Fitting a nanobody to a helical protein surface

A surface that mixes aromatic, aliphatic and polar side chains poses a chemical problem: a binder must cover the greasy parts without leaving polar groups buried and unpaired. Here that surface lies on the helices of a bacterial tetratricopeptide repeat protein, and the binder is a 117-residue nanobody.

The target sequence: MTPLDRHQAELLYEGAQALVRGDKERARALLLELVELNENIPEAWLWLSGAVDDPADQRVALENVLALDPDNPYAQEGLAYLDAQRS

The starting nanobody: EVQLVESGGGLVQPGRSLTLSCAASGFSFSNYDMGWYRQAPGKQRELVAAIVLDLPIYADSVKGRFTISRDNAKNSIYLQMNSLRPEDTALYYCAAFRLLGGGEEYWGQGTQVTVSS

Predicted structure:
Amino acid sequence: MTPLDRHQAELLYEGAQALVRGDKERARALLLELVELNENIPEAWLWLSGAVDDPADQRVALENVLALDPDNPYAQEGLAYLDAQRS
Amino acid sequence: EVQLVESGGGLVQPGRSLTLSCAASGFSFSNYDMGWYRQAPGKQRELVAAIVLDLPIYADSVKGRFTISRDNAKNSIYLQMNSLRPEDTALYYCAAFRLLGGGEEYWGQGTQVTVSS
């Protein structure tokens, strides 16, 4: 489970690359496929949180990161940002 | 005030190397994703390389030739460009952004790289 197979690694890389290039729709599709295949990849949830627009969906993705990697600094900062927006 | 200042561009022959630098100030550098983009005359600006959530990502056209790096202590990113080709000729921009939101997108003014005999 910790090592990704070739297909999963390709989904992660292609999803991340699509997001960095600004293609949110493609990034979301690839990263959603990845987390359906393997929900235990904290990096996949982290990249997915950047590919969704709804703050509720962003929160769910970041909470999944912390469930798998409780000290992840990007997810902690992301949730703090979302909490500040609610106040 | 936020500033991104690129340097290191120039005129070089094909096959040579250059190192671009970008010095950043006016924002929490370590909390931002950073990248290099380029624009050739008459073309759209394109991604060259970026470090996003600590993952380096490269355009296919530069993989194996260019290396992006980041030094948070110096508030700087670098682009090592090896085996330069005429098609790498462009104005190279440093950019700062946040993948997860919570910040503005910032751009430098660019540094020119010209690869010609």

All structures and binding outcomes here are computed predictions, and none comes from an experiment. Numbering runs sequentially along each chain, without an antibody scheme. Each trial makes replacements in the parent sequence, meaning the best nanobody so far.

After L53I and A59S, does predicted binding go down? No, it stays about level, and the parent sequence is kept. At position 53, in the binder's CDR2 loop, isoleucine meets target L46, W47 and Y74 just as leucine does, while S59 only grazes the target. Similar hydrophobic bulk seems acceptable in this setting.

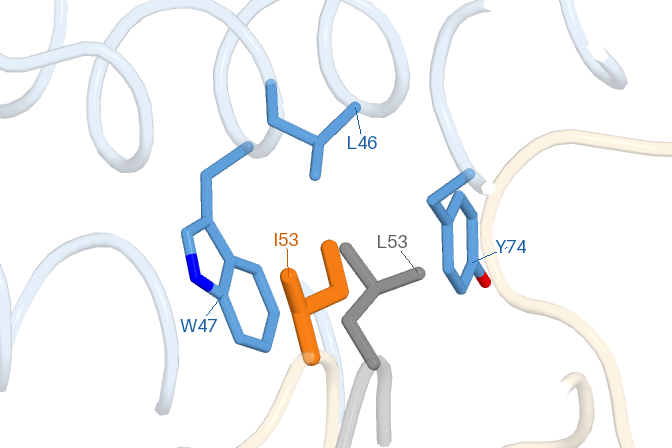
L53I beside target L46, W47 and Y74, with the old side chain gray, the new one orange and target residues blue. In every panel, a dashed line is a polar contact in that particular model; the text goes by what most predictions agree on, which may be fewer bonds.

Do V52A, D54G and R98K weaken or strengthen predicted binding? They strengthen it greatly, and all three enter the parent sequence. The smaller A52 gives up target V20 but still rests on W47. Where D54 only brushes target Y74, G54 forms a backbone hydrogen bond to it. In CDR3, K98 preserves the salt bridge to target E77.

Elsewhere, binder Y37 gains a hydrogen bond to the backbone of target V20, and binder L47 and I57 reach target R21 and Y13, respectively. Less bulk and glycine's backbone freedom may let CDR2 settle closer, although no single replacement can be credited.

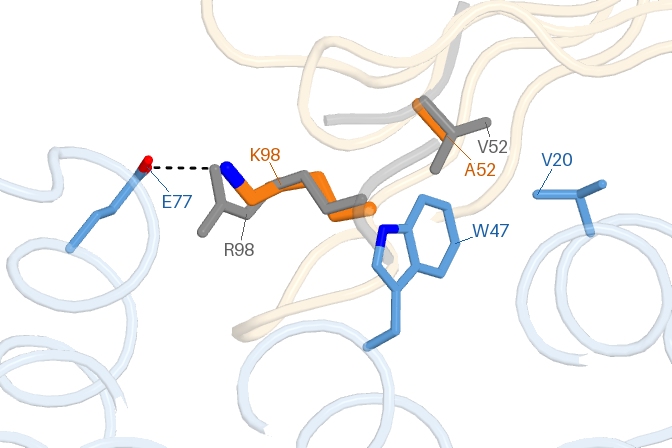
V52A and R98K with target V20, W47 and E77.

What effect do N31Y, G54V and F97M have on predicted affinity? It drops sharply. In the parent, N31 of CDR1 skims target E77, F97 skims target V20, and G54 bonds to target Y74. The variant cannot be placed reliably, so its contacts are unknown. Branched valine may resist the backbone shape that glycine allows.

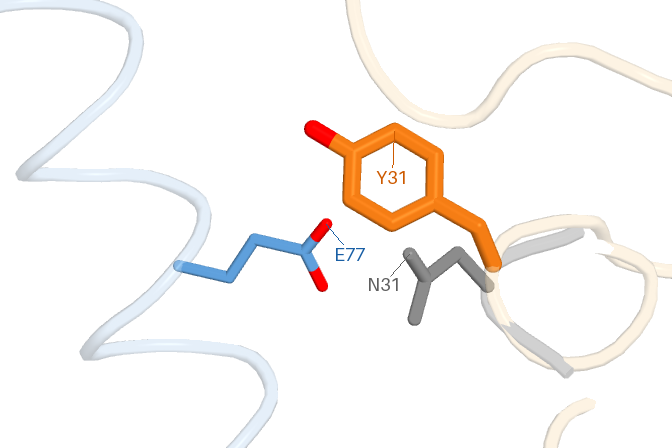
N31Y near target E77, overlaid on the parent's pose.

Is the variant with L53I and P56L predicted to bind more strongly or more weakly than the parent sequence? Much more weakly. The contacts do not explain this: I53 retains target L46, W47 and Y74, and position 56 still only grazes target Y13. Since L53I is tolerated earlier, losing proline's restraint on the loop is a plausible cause, though the parent has changed since.

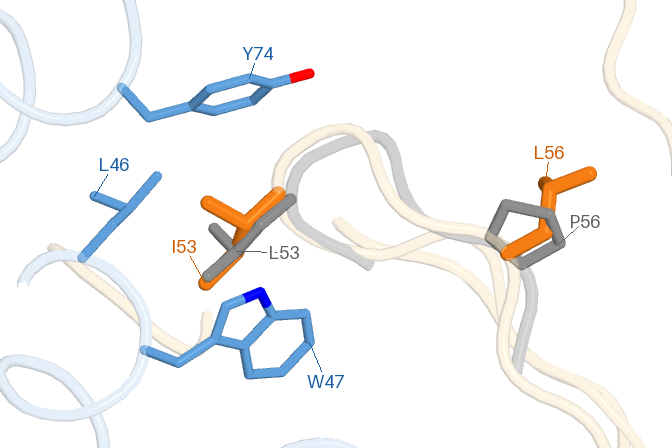
L53I and P56L with target L46, W47 and Y74.

After L53F, Y58N and G102V, does modelled binding fall? Yes, it falls. F53 adds target G50 to leucine's contacts, N58 keeps the backbone bonds to target Y13 and Q17, and V102 gains one to target Y81. However, G54 loses its bond to target Y74, and K98 its salt bridge to target E77. These polar losses may outweigh the gains.

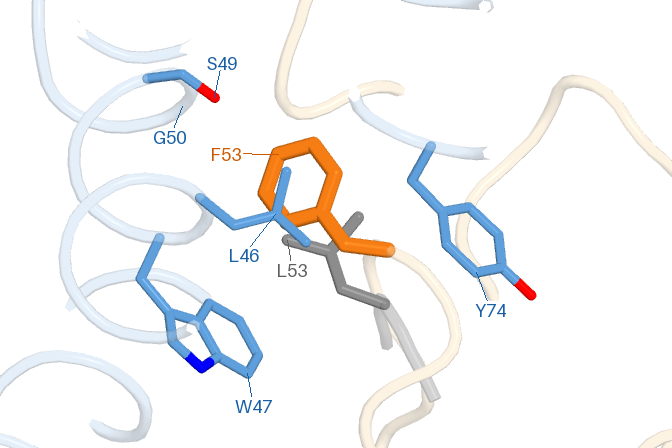
L53F with target L46, W47, S49, G50 and Y74.

Do L53F and I57M strengthen or weaken computed binding? They weaken it greatly. F53 keeps leucine's partners, and M57 adds target W47 to Y13, A16 and Q17. Meanwhile binder L100 leaves target L46, S49 and Y74 for Q58 and L62, suggesting that the altered CDR2 displaces CDR3.

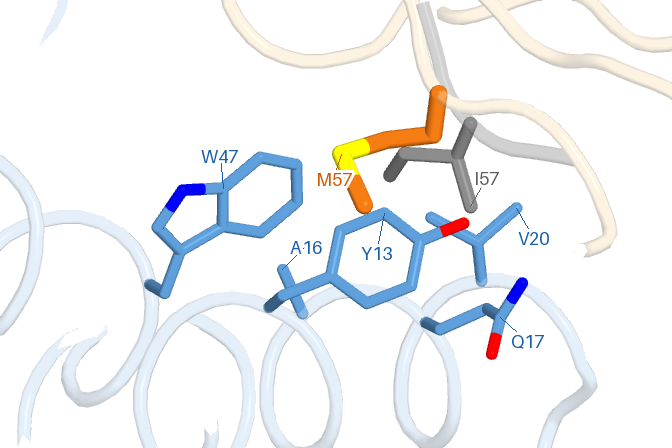
I57M with target Y13, A16, Q17, V20 and W47.

How do G54R and Y58K affect expected affinity? It decreases steeply, and no dependable bound arrangement emerges. Both original residues make backbone hydrogen bonds, G54 to target Y74 and Y58 to target Y13 and Q17. Long, positively charged side chains may disturb the close approach that those bonds require.

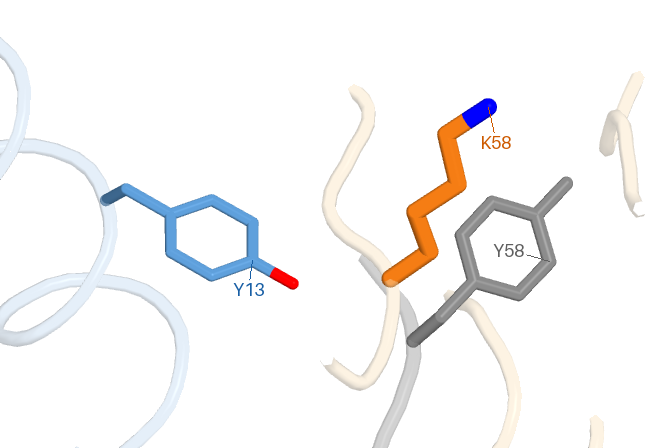
Y58K with target Y13.

Is the N31M and L53V variant a stronger or weaker predicted binder than its parent? Far weaker. M31 lies against target E77, which asparagine scarcely reaches, and V53 retains target L46, W47 and Y74. Yet hydrogen bonds from binder G54 and D60 to target Y74 and Q17 disappear, as does binder L100's contact with target L46. The shorter valine may seat the loop differently.

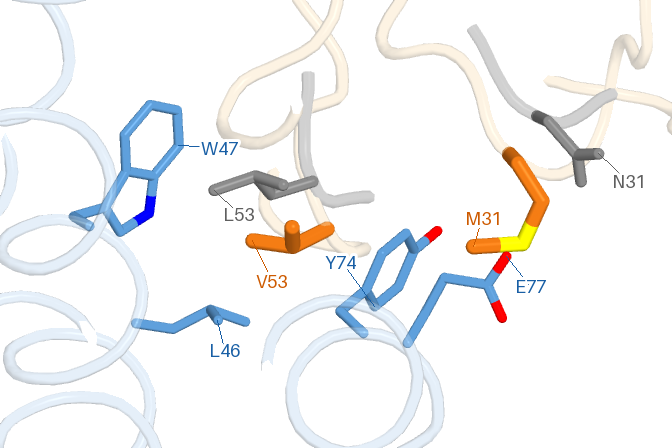
L53V and N31M with target L46, W47, Y74 and E77.

With A52M and L55M, does predicted binding decline? Yes, severely. A52 and L55 both lean on target W47, whereas the variant has no trustworthy placement. Methionine is much larger than alanine but close to leucine in size, so crowding at 52 is the likelier explanation.

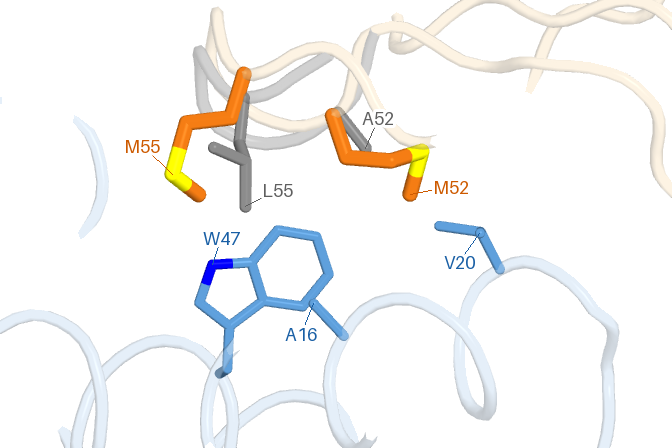
A52M and L55M near target A16, V20 and W47, overlaid on the parent's pose.

Do F29V and L55M weaken or strengthen modelled binding? They strengthen it, and both join the parent sequence. Position 29 in CDR1 has no lasting target contact before or after. M55 keeps leucine's contact with target W47 and adds A16, probably because its flexible, unbranched chain reaches farther. An indirect contribution from V29 remains possible, and the result casts further suspicion on A52M in the previous trial.

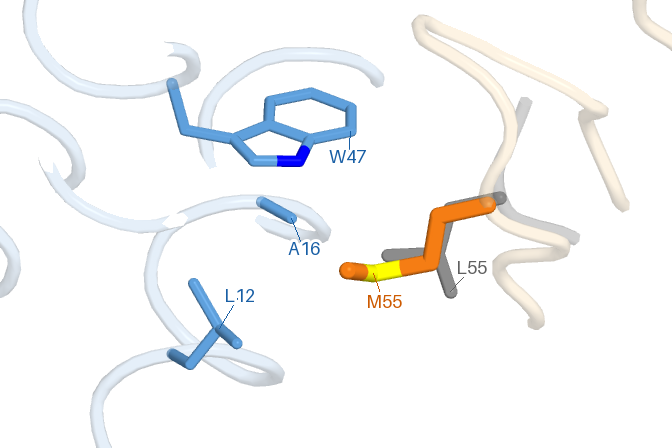
L55M with target L12, A16 and W47.

What do G54D, M55L and G102Y do to computed affinity? They lower it. D54 hydrogen-bonds to target Y74 and presses against it, and Y102 makes fuller contact with target Y81 than glycine does. But L55 loses target A16, binder Y37 loses its bond to target V20, and binder L100 leaves target S49 and Y74. The local gains appear to cost the wider fit.

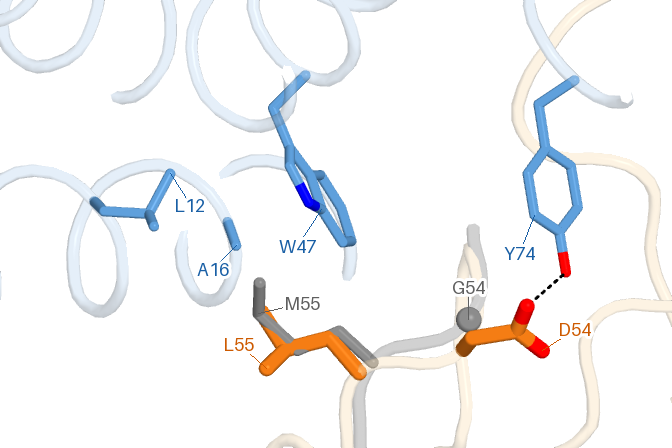
M55L and G54D with target L12, A16, W47 and Y74.

Is the A52L and G102F variant expected to be a stronger or weaker binder than the parent sequence? Much weaker, with no reliable model of the complex. In the parent, A52 sits against target W47 while G102 hardly reaches target Y81. As with methionine, leucine at 52 may be too bulky, though F102 could contribute.

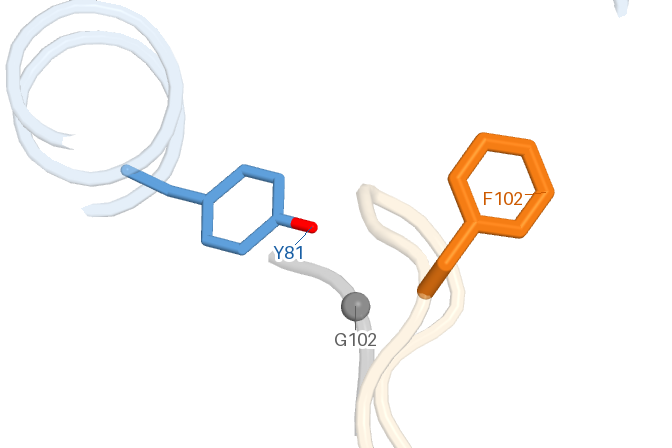
G102F with target Y81.

After A52G, L53I and G101I, does predicted binding drop? Yes, by a wide margin, and the new contacts cannot be assigned. Glycine at 52 removes the methyl group facing target W47, isoleucine reshapes the neighbouring side chain, and I101 adds bulk near target Y81. Position 52 may have a minimum useful size, but this trial cannot isolate that.

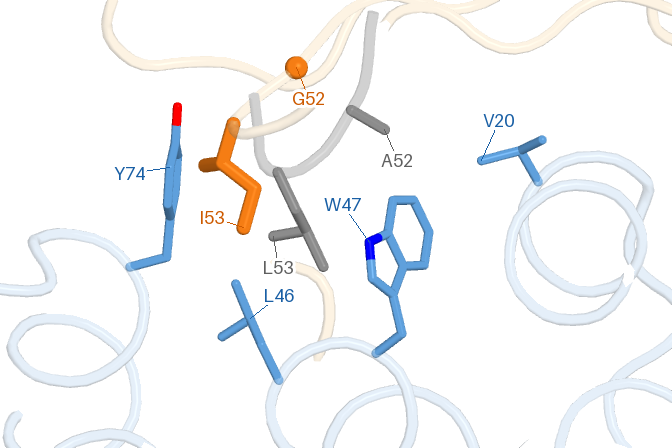
L53I and A52G near target V20, L46, W47 and Y74, overlaid on the parent's pose.

Do G54D and M55L, with G102 unchanged, strengthen or weaken predicted binding? They weaken it. D54 again engages target Y74, while L55 loses target A16, and binder Y37 and L100 lose the same contacts as before. G102Y is therefore unnecessary for that earlier decline, although the effects of these two reversions remain entangled.

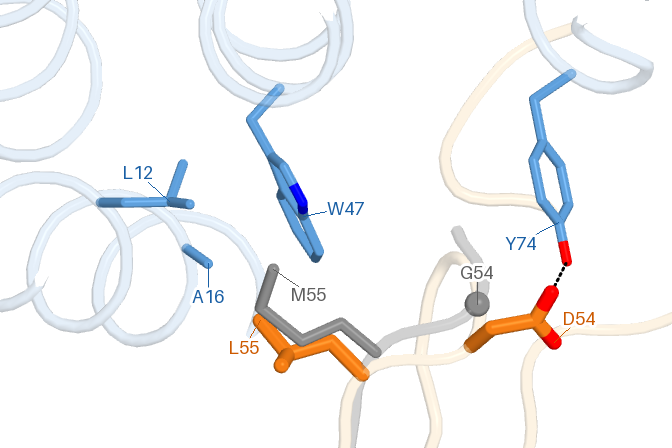
M55L and G54D beside target L12, A16, W47 and Y74.

How does modelled affinity respond to A52D, P56Q and A59R? It falls steeply, leaving no credible pose to inspect. In the parent, A52 rests on target W47, while P56 and A59 only brush target Y13 and Q17, respectively. Burying aspartate's charge against tryptophan would probably be costly, and removing proline may also loosen the loop.

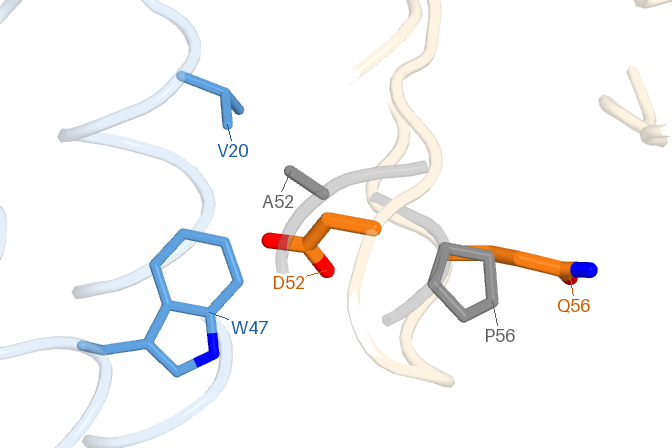
A52D and P56Q near target V20 and W47, overlaid on the parent's pose.

Is the variant with L53F, G54D and L99A a stronger or weaker predicted binder than the parent sequence? Weaker. F53 keeps leucine's partners and D54 still bonds to target Y74. In CDR3, however, L99 covers target L19 and W47, whereas A99 merely skims target L19 and G50. Binder L100 also loses target Y74. A new contact between binder A50 and target V20 apparently cannot make up for the lost hydrophobic cover.

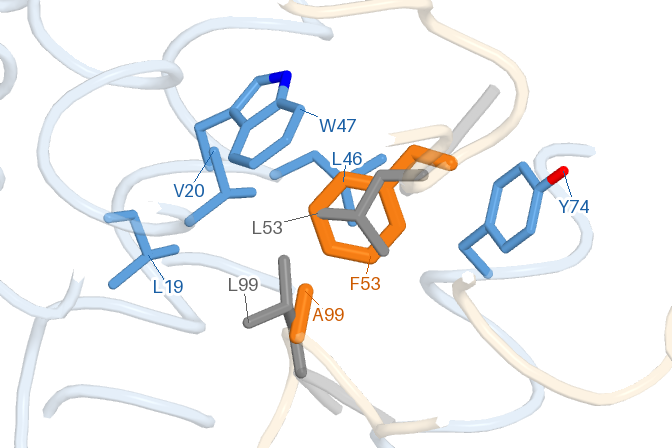
L53F and L99A with target L19, V20, L46, W47 and Y74.

After I57Y and G102F, does computed binding go down? Yes, a long way. Y57 keeps isoleucine's contacts with target Y13, A16, Q17 and V20 and adds W47, while F102 settles against target Y81. But binder M55 loses target W47, and binder D60 loses its bond to target Q17. The ring at 57 may gain its contact by pushing methionine aside.

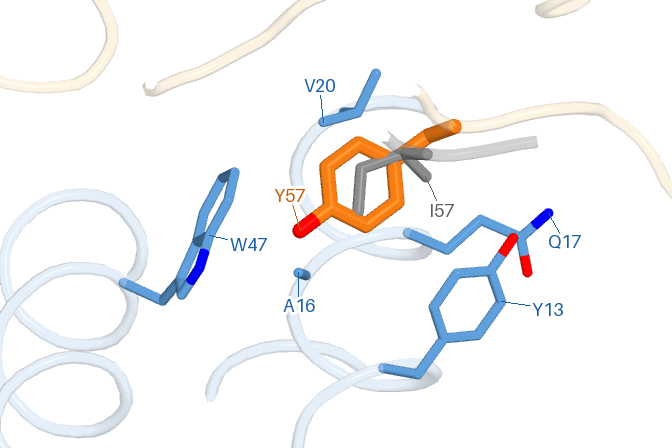
I57Y with target Y13, A16, Q17, V20 and W47.

Do I57M and A59T weaken or strengthen expected binding? They weaken it. M57 again extends to target W47, and position 59 trades a glancing contact with target Q17 for one with R21. Binder D60 no longer bonds to target Q17. Every replacement tried at 57 reaches the tryptophan yet accompanies a decline, suggesting that compact isoleucine fits better.

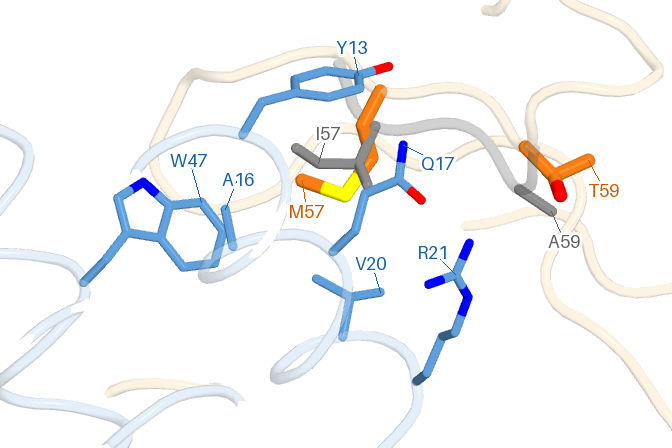
I57M and A59T with target Y13, A16, Q17, V20, R21 and W47.

What effect do L53W, A59L and G102I have on predicted affinity? They reduce it greatly. W53 retains target L46, W47 and Y74, L59 has no lasting contact, and I102 meets target S49, Q58 and Y81. The nanobody shifts, however: G54 loses its bond to target Y74, and L99 leaves target L19 and W47 for E77 and G78. The added bulk may lever both loops out of place.

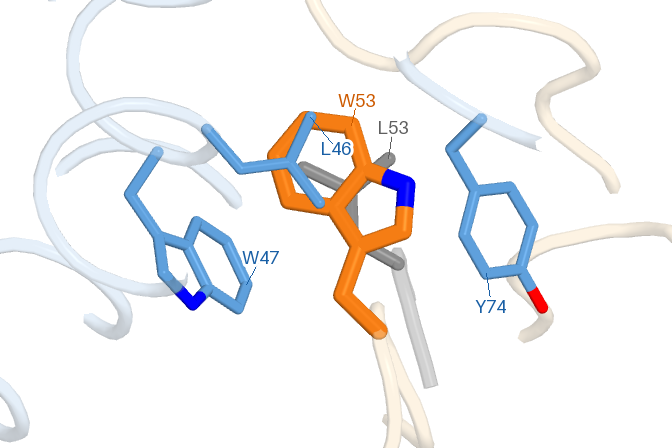
L53W with target L46, W47 and Y74.

The best design overall carries F29V, V52A, D54G, L55M and R98K, and is predicted to bind far better than the starting nanobody.

Its sequence: EVQLVESGGGLVQPGRSLTLSCAASGFSVSNYDMGWYRQAPGKQRELVAAIALGMPIYADSVKGRFTISRDNAKNSIYLQMNSLRPEDTALYYCAAFKLLGGGEEYWGQGTQVTVSS

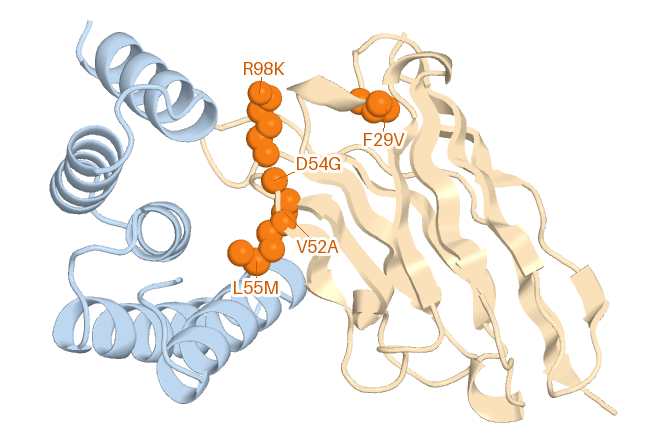
The final complex, with the target pale blue, the binder pale orange and side chains that differ from the start as orange spheres.

The predictions favor closely fitted hydrophobic cover around target W47, supplied by binder A52, L53, M55 and L99. On either side, binder I57 covers target Y13, A16, Q17 and V20, and binder L100 covers target L46, S49 and Y74. They also favor glycine at 54 for its backbone bond to target Y74, and keep a positive side chain at 98 opposite target E77. Hydrogen bonds from binder Y37, Y58 and D60, with binder L47 against target V20 and R21, complete the interface.

Although the replacements come in groups, the predictions argue against bulk or charge at 52, aromatic rings at 53, longer side chains at 57, and giving up G54, P56 or L99. No variant with a larger residue at 102 improves on its parent. On this surface, an extra contact seems to help only when the surrounding packing and polar bonds survive it.